# Fitting a helical minibinder to the ribonuclease P protein

The site considered here poses a mixed chemical problem. Lysines and arginines give it a basic character, yet among them lie aromatic and aliphatic side chains from a helix and neighbouring strands. A binder has to cover the nonpolar surface while accommodating charged groups that are costly to take out of water.

The target is the protein component of ribonuclease P from Pseudomonadota, and the binder is a 78-residue miniprotein. All structures and binding changes described here come from computation, with nothing measured at the bench.

Target sequence: MVDQKKDLPRHLSRKKKTRGLPKQAKLLKAADYQYVFDKAVRSSDACFTVLARVGSQDMARLGMAFSKKRVKLAVARNRLKRITRESFRLTENKFRADYVVLAGPQCVRASNRQLFQSLENHWQKLGKKCEKLS

Starting binder sequence: DDDDDDDEELFEFIALEAVVYTLMYELKEAQNEDQRKEFIVSIQKYIKLLEKFKGNEKYEKRIKKVKEEYKKVYKKVN

Co-folded model of the target and the binder:
């Protein structure tokens, strides 16, 4: 359990888990989103709909769009965003595409486990579709 | 702050619009009646979601266009 004494960075026990994605892994501008939407492939289930398009970068990038129109409570939107960022960060073998995540009809009621399973499935399916197109 | 919410709402609308167009393409390529029925149901559901954005002229014109394109596709497959 604590066998690994102190080999960890001591810059004050930096939390290994970071919440954010680096800026390069995010879709930031309207043009980035529009690029995906113009020629996307889609994967949908009860938890999420995800659109993806082969990107111009050598890395996968993430965009999200969860508005009050579909998910009224801010706490629910923040939960969805946190889970989505965490799933995206932890799945290391994603194809280099731009992914945009949207709420599905049951996302608020779904358990965290269901949400993570849904996203993992979407990353894999869309990666295969985008790979065929690249 | 308000501008951020407006941008995310706009991106969500455009993404849902794109979902409908992907479904219309799949409907035109459907191989059998069961697939056609499933895509039609899905398109109708997403159009209802787009209609939640009514109340702003920038969305209403785009919603009208999506519905017009859907009618054309529906006639071709039925």
């Amino acid at each position: 359990m604590v066998d690994q004494k102190k080999d960890l960075p001591r810059h004050l026990s930096r939390k290994k888990k970071t919440r954010g994605l680096p800026k390069q892994a995010k879709l930031l501008k309207a043009a980035d989103y529009q690029y995906v939407f113009d020629k996307a492939v889609r994967s949908s289930d009860a938890c999420f709909t995800v659109l993806a398009r082969v990107g111009s970068q050598d890395m996968a990038r993430l965009g999200m769009a969860f508005s009050k129109k579909r998910v009224k409570l801010a706490v629910a939107r923040n939960r969805l965003k946190r889970i989505t960022r965490e799933s995206f960060r932890l799945t290391e073998n994603k194809f280099r595409a731009d992914y945009v995540v949207l709420a599905g009809p049951q996302c608020v009621r779904a358990s965290n486990r269901q949400l993570f399973q849904s996203l993992e499935n979407h990353w894999q399916k869309l990666g295969k579709k985008c790979e065929k197109l690249s | 702050d308000d501008d951020d919410d407006d941008d995310e709402e706009l991106f969500e609308f455009i993404a849902l619009e794109a979902v409908v167009y992907t479904l219309m393409y799949e409907l035109k390529e459907a191989q059998n009646e069961d697939q056609r029925k499933e895509f039609i149901v899905s398109i109708q559901k997403y159009i209802k979601l787009l209609e939640k954005f009514k109340g702003n002229e920038k969305y209403e014109k785009r919603i009208k266009k999506v519905k017009e394109e859907y009618k054309k596709v529906y006639k071709k497959v039925n």

At the outset, the binder's first helix makes most of the contacts, running from the target's K68 past F37 to R42, with some support from the second helix. Each round alters the best design so far, called the parent, and is compared with it.

## 1. A to V at position 15

Replacing A with V in the binder's first helix is predicted to diminish binding sharply. The parent's A15 rests against the target's F37 and L102. Valine keeps those neighbours and reaches the target's Y33 and V100. Elsewhere, binder F11 picks up target K29, while binder V19 loses target R42. Extra contact need not mean a better fit: the branched side chain probably pushes the helix out of its seat.

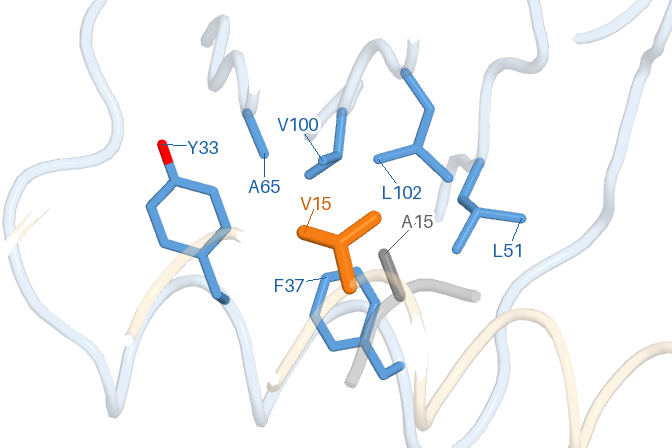
A to V at position 15 near target Y33, F37, V100 and L102, with the old side chain in gray, the new one in orange and target residues in blue. Throughout, dashed lines are the polar contacts of just the one model drawn; some don't hold up in repeat predictions, and the text doesn't count them.

## 2. A to T at position 15

With T in place of the same alanine, the predicted effect is strongly negative. The complex can no longer be modelled reliably, so the new contacts are unknown. Threonine branches like valine and would bring a hydroxyl up to the target's nonpolar F37 and L102. Since both substitutions fare badly, bulk is the simplest shared explanation.

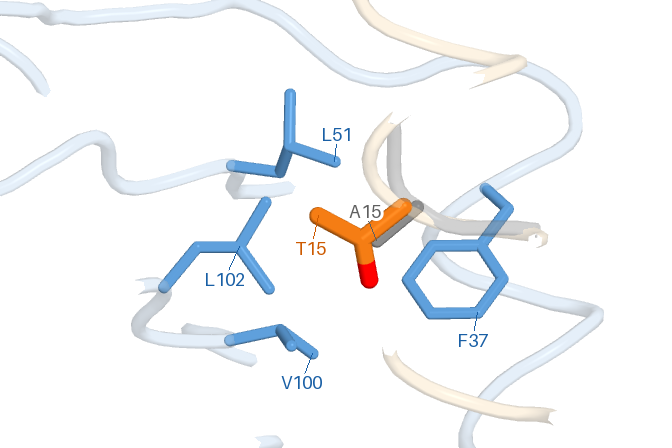
A to T at position 15, overlaid on the parent's pose beside target F37, L51, V100 and L102.

## 3. E to A at position 26

Predicted affinity decreases steeply when E26, late in the binder's first helix, becomes A. The glutamate forms a salt bridge with R42 on a target strand. Alanine has neither the charge nor the reach to replace it, and the variant finds no dependable binding orientation. This ion pair may anchor one end of the helix.

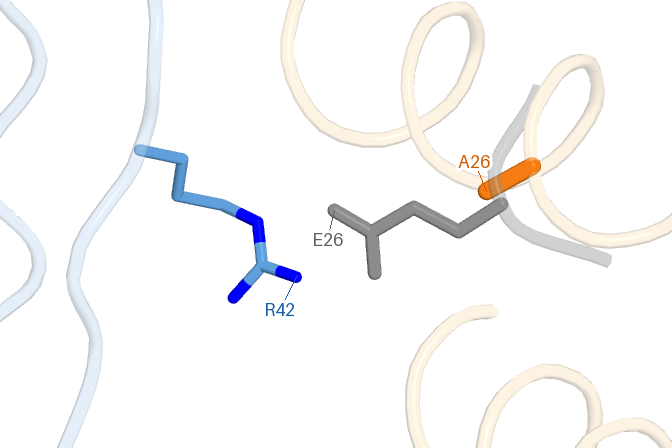
E to A at position 26, shown with target R42.

## 4. V to K at position 19

Changing the binder's V19 to K is expected to hurt a great deal. In the parent, this first-helix valine nestles against the target's L51 and R42. The variant's placement is too uncertain to interpret, but lysine would put a positive charge beside both a leucine and an arginine, a plausible double penalty.

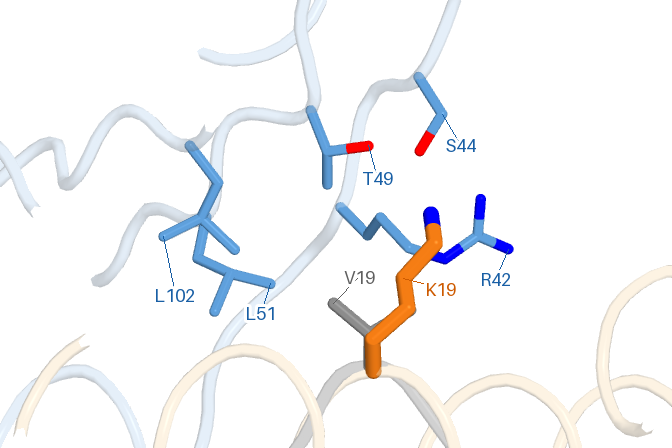
V to K at position 19, superimposed on the parent's pose among target R42, S44, T49, L51 and L102.

## 5. L to I at position 23

Exchanging L for I in the binder's first helix is predicted to boost binding. Both side chains lie against the target's R42, whose aliphatic stem offers a surface for nonpolar packing. Isoleucine's shape may suit it better, although the unchanged contacts do not explain the gain. The I23 design becomes the parent.

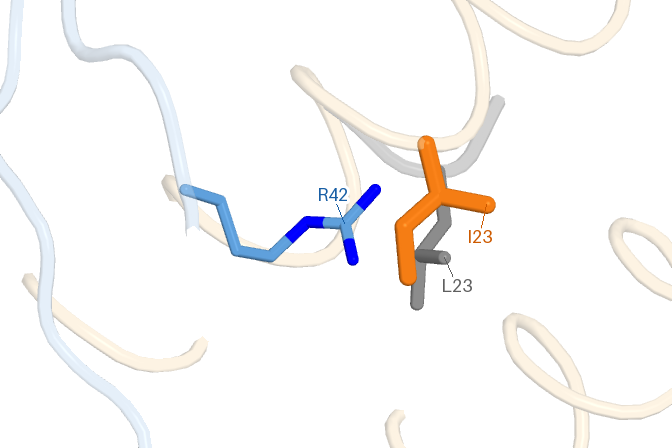
L to I at position 23 next to target R42.

## 6. E to Y at position 26

For E to Y at binder position 26, the predicted effect is large and negative. The glutamate that pairs with the target's R42 is gone, and no trustworthy complex emerges. An aromatic ring can in principle stack against arginine, but here it appears to be a poor replacement for a negative charge.

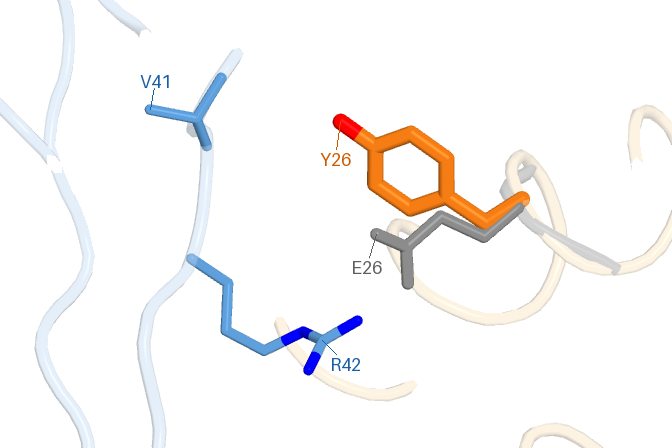
E to Y at position 26, placed on the parent's pose near target V41 and R42.

## 7. E to M at position 12

Turning E12 of the binder's first helix into M is predicted to diminish binding greatly. The glutamate hydrogen-bonds to the target's S67 and lies against A65 and R70 as well. With methionine, the docking becomes uncertain. Its length is similar, so the likely loss is the carboxylate, a strong hydrogen-bond acceptor well suited to this basic loop.

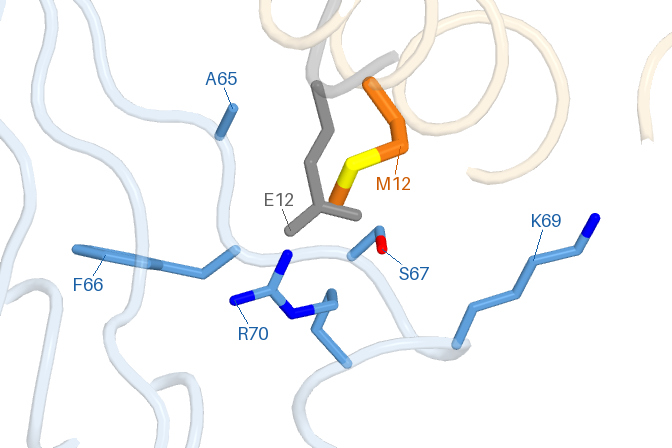
E to M at position 12 beside target A65, F66, S67, K69 and R70.

## 8. K to R at position 52

Predicted affinity holds about steady when K52, in the binder's second helix, becomes R. Lysine only grazes the target's K69. Arginine hydrogen-bonds to that residue's backbone, but also brings its positive charge close to the target's R70. Attraction and repulsion may cancel, and the parent keeps K52.

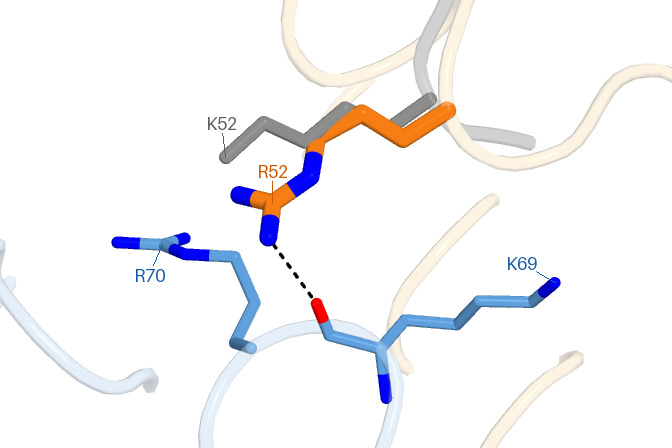
K to R at position 52 with target K69 and R70.

## 9. E to T at position 26

Substituting T for the binder's E26 is expected to hurt severely. Threonine makes no lasting contact with the target, so the salt bridge to target R42 disappears, and binder T22 loses its hydrogen bond to that arginine too. Small, aromatic and polar replacements have now all fared badly, which points to the acidic group as the feature that matters.

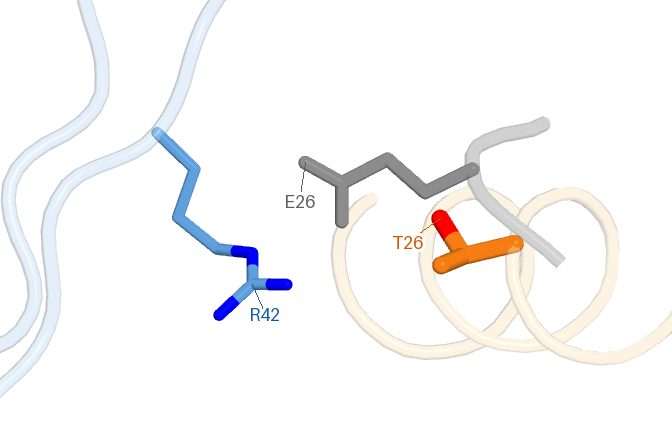
E to T at position 26, drawn with target R42.

## 10. F to P at position 53

When P replaces F53 in the binder's second helix, predicted affinity decreases. Either residue touches the target's K69. That lysine also gains a salt bridge to binder E9 and a hydrogen bond to the backbone of binder K54, while E9 leaves target S67. Proline offers less surface and lacks the backbone NH used in helical hydrogen bonding, costs that may outweigh the new polar contacts.

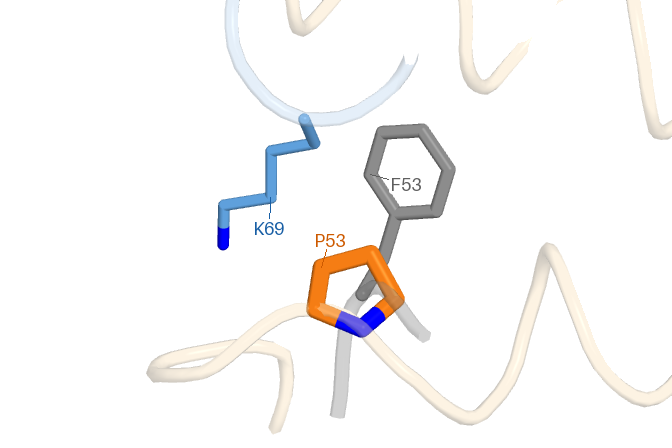
F to P at position 53 against target K69.

## 11. T to N at position 22

The predicted effect of changing T22 to N, in the binder's first helix, is essentially neutral. Asparagine preserves threonine's hydrogen bond to the target's R42 and adds one to the backbone of target A40. A new hydrogen bond often just replaces one with water, which may be why nothing is gained. T22 stays.

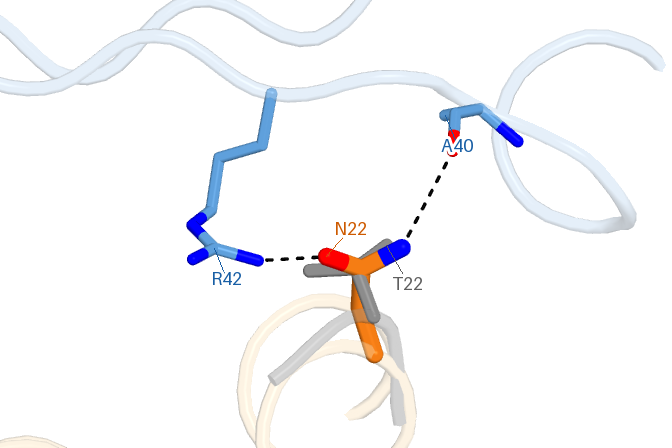
T to N at position 22 near target A40 and R42.

## 12. A to I at position 18

Enlarging the binder's A18 to I is predicted to diminish binding. Both residues meet the target's F37 from the first helix, but other contacts shift. Binder F11 now reaches F37, binder E12 forms a salt bridge with target R70, and binder F53 leans on R70 too. Meanwhile, binder T22 loses its hydrogen bond to target R42. The larger side chain seems to nudge the helix into a less favorable position.

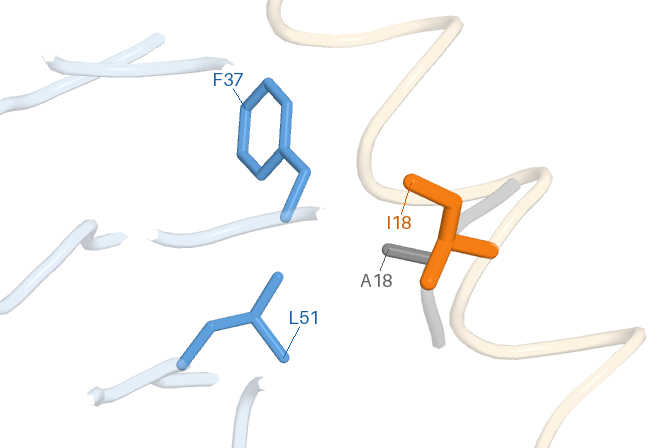
A to I at position 18 beside target F37 and L51.

## 13. A to G at position 15

Trimming the binder's A15 to G is expected to help. Alanine presses on the target's F37 and L102, whereas glycine only brushes those residues and L51. Glycine usually destabilizes a helix, but here removing the methyl group may let the helix settle more comfortably against the target. That reading also fits the predicted losses with the larger V and T. G15 joins I23 in the new parent.

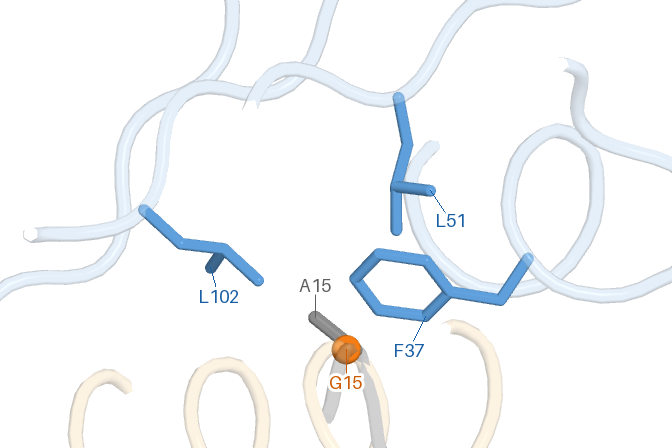
A to G at position 15, facing target F37, L51 and L102.

## 14. F to Y at position 11

Predicted affinity is largely unchanged when F11, in the binder's first helix, becomes Y. The ring still sits against the target's A30 and Y33, and the added hydroxyl allows a hydrogen bond to the A30 backbone. As in round 11, the bond may only repay the cost of shedding water. The parent retains F11.

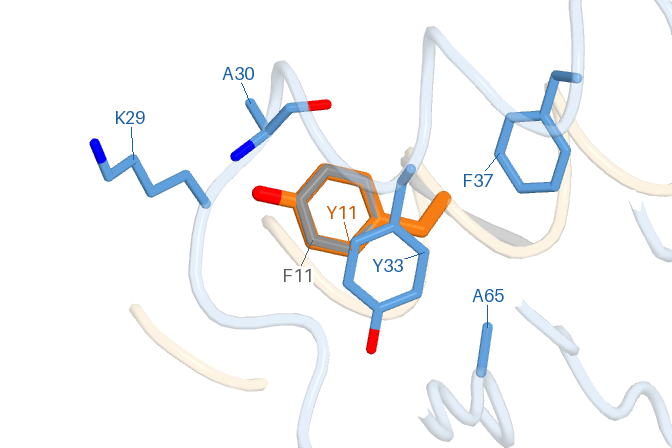
F to Y at position 11 among target K29, A30, Y33, F37 and A65.

## 15. D to F at position 3, F to L at position 11, L to F at position 16

Together, these three binder substitutions are predicted to boost binding. In the N-terminal loop, D3 has no stable partner, whereas F3 lies across the target's K29, A30 and Y33. In the first helix, L11 keeps the contacts that F11 makes with A30 and Y33. F16 packs against the target's R70 and L102, which L16 only skims.

Elsewhere, binder D5 packs against target K68 and restores its salt bridge to it, and binder T22 trades its hydrogen bond with target R42 for contact with V41. Binder E9 and V19 lose their packing against target K69 and R42, respectively. Broader nonpolar coverage is a plausible source of the gain, but no single substitution can be credited. All three pass into the new parent.

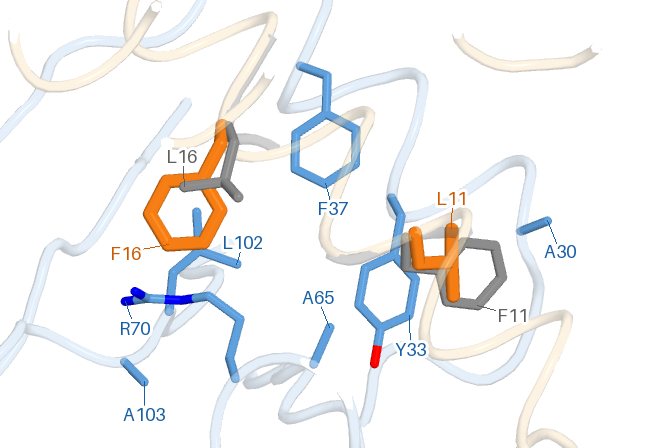
F to L at position 11 and L to F at position 16, with target A30, Y33, F37, A65, R70 and L102.

## 16. D to E at position 2, F to W at position 3, E to I at position 12

The predicted effect of this set of binder substitutions is strongly negative. D2 has marginal contact with the target's K81 and R85, and E2 has no steady partner. W3 covers the same target residues as F3, plus L28. I12 touches the target's A65, F66 and S67, but gives up the glutamate's contact with R70 and its hydrogen bonds to the S67 side chain and backbone.

Nearby, binder E8 loses target A65 and its hydrogen bond to the F66 backbone, and binder D5 no longer packs against target K68. A salt bridge from binder E9 to target K69 and a hydrogen bond from binder T22 to target R42 do not compensate. Given round 7, removing E12 is the leading suspect, though this round does not isolate it.

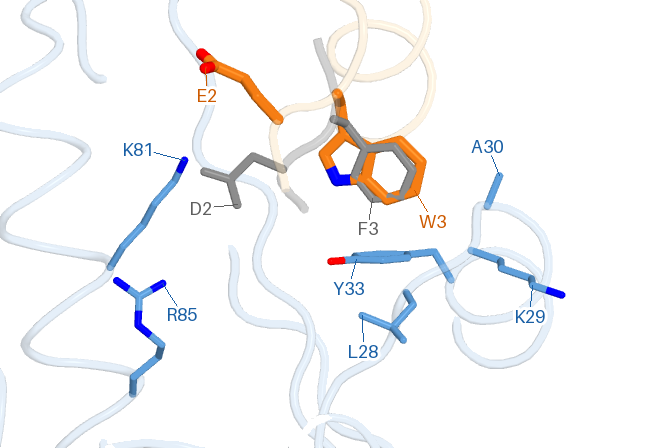
F to W at position 3 and D to E at position 2, with target L28, K29, A30, Y33, K81 and R85.

## 17. D to Q at position 5, L to V at position 11, I to F at position 14

With these three substitutions in the binder's first helix, predicted affinity decreases markedly. In the parent, D5 forms a salt bridge with the target's K68, L11 covers target A30 and Y33, and I14 meets target F37. The variant has no reliably modelled binding mode. Losing the charge, shortening the side chain at position 11 or crowding F37 could each contribute, and their effects cannot be separated. The parent is kept.

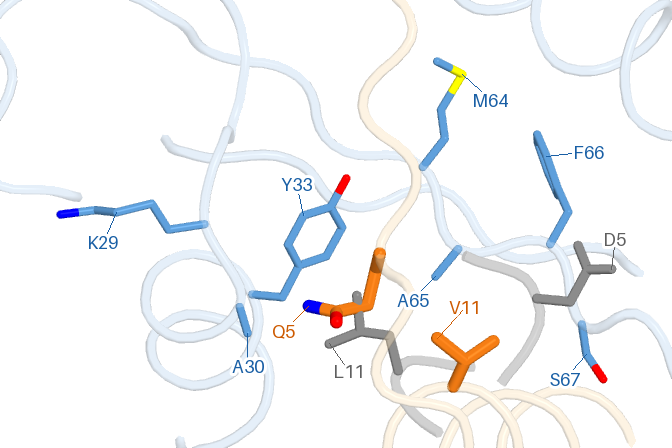
L to V at position 11 and D to Q at position 5, with target K29, A30, Y33, M64, A65, F66 and S67.

## What the predictions favor

The best design is the one from round 15, which differs from the start by F3, L11, G15, F16 and I23. Its interface is modelled with confidence, and its predicted binding is much stronger than that of the starting design.

Final binder sequence: DDFDDDDEELLEFIGFEAVVYTIMYELKEAQNEDQRKEFIVSIQKYIKLLEKFKGNEKYEKRIKKVKEEYKKVYKKVN

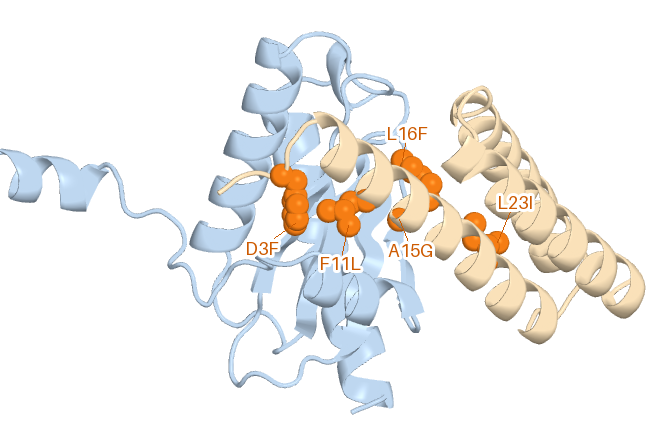
The whole final complex, with the target in pale blue, the binder in pale orange and the side chains that differ from the start as orange spheres.

The predictions favor a helix with a close-fitting, nonpolar middle and acidic groups on either side. The clearest polar preferences are binder E26, paired with target R42, and binder E12, hydrogen-bonded to target S67. Binder D5 and E8 also form salt bridges, with target K68 and K81, though neither is tested alone.

Opposite the target's F37 and L102, small residues do best: glycine at binder position 15 and alanine at 18. Aliphatic side chains suit position 19, against target L51, and position 23, where isoleucine is preferred to leucine against target R42. Binder F3 and L11 on the target's A30 and Y33, with F16 on target R70 and L102, are favored as a group. From the second helix, F53 rests on target K69 and R70.

The changes to avoid are uncharged replacements for binder E12 or E26, branched side chains at 15 or 18, lysine at 19 and proline at 53. Extra hydrogen bonds from positions 11, 22 and 52 bring no clear predicted benefit. On this target, the predictions reward a well-seated helix with its key acids intact more than added contacts alone.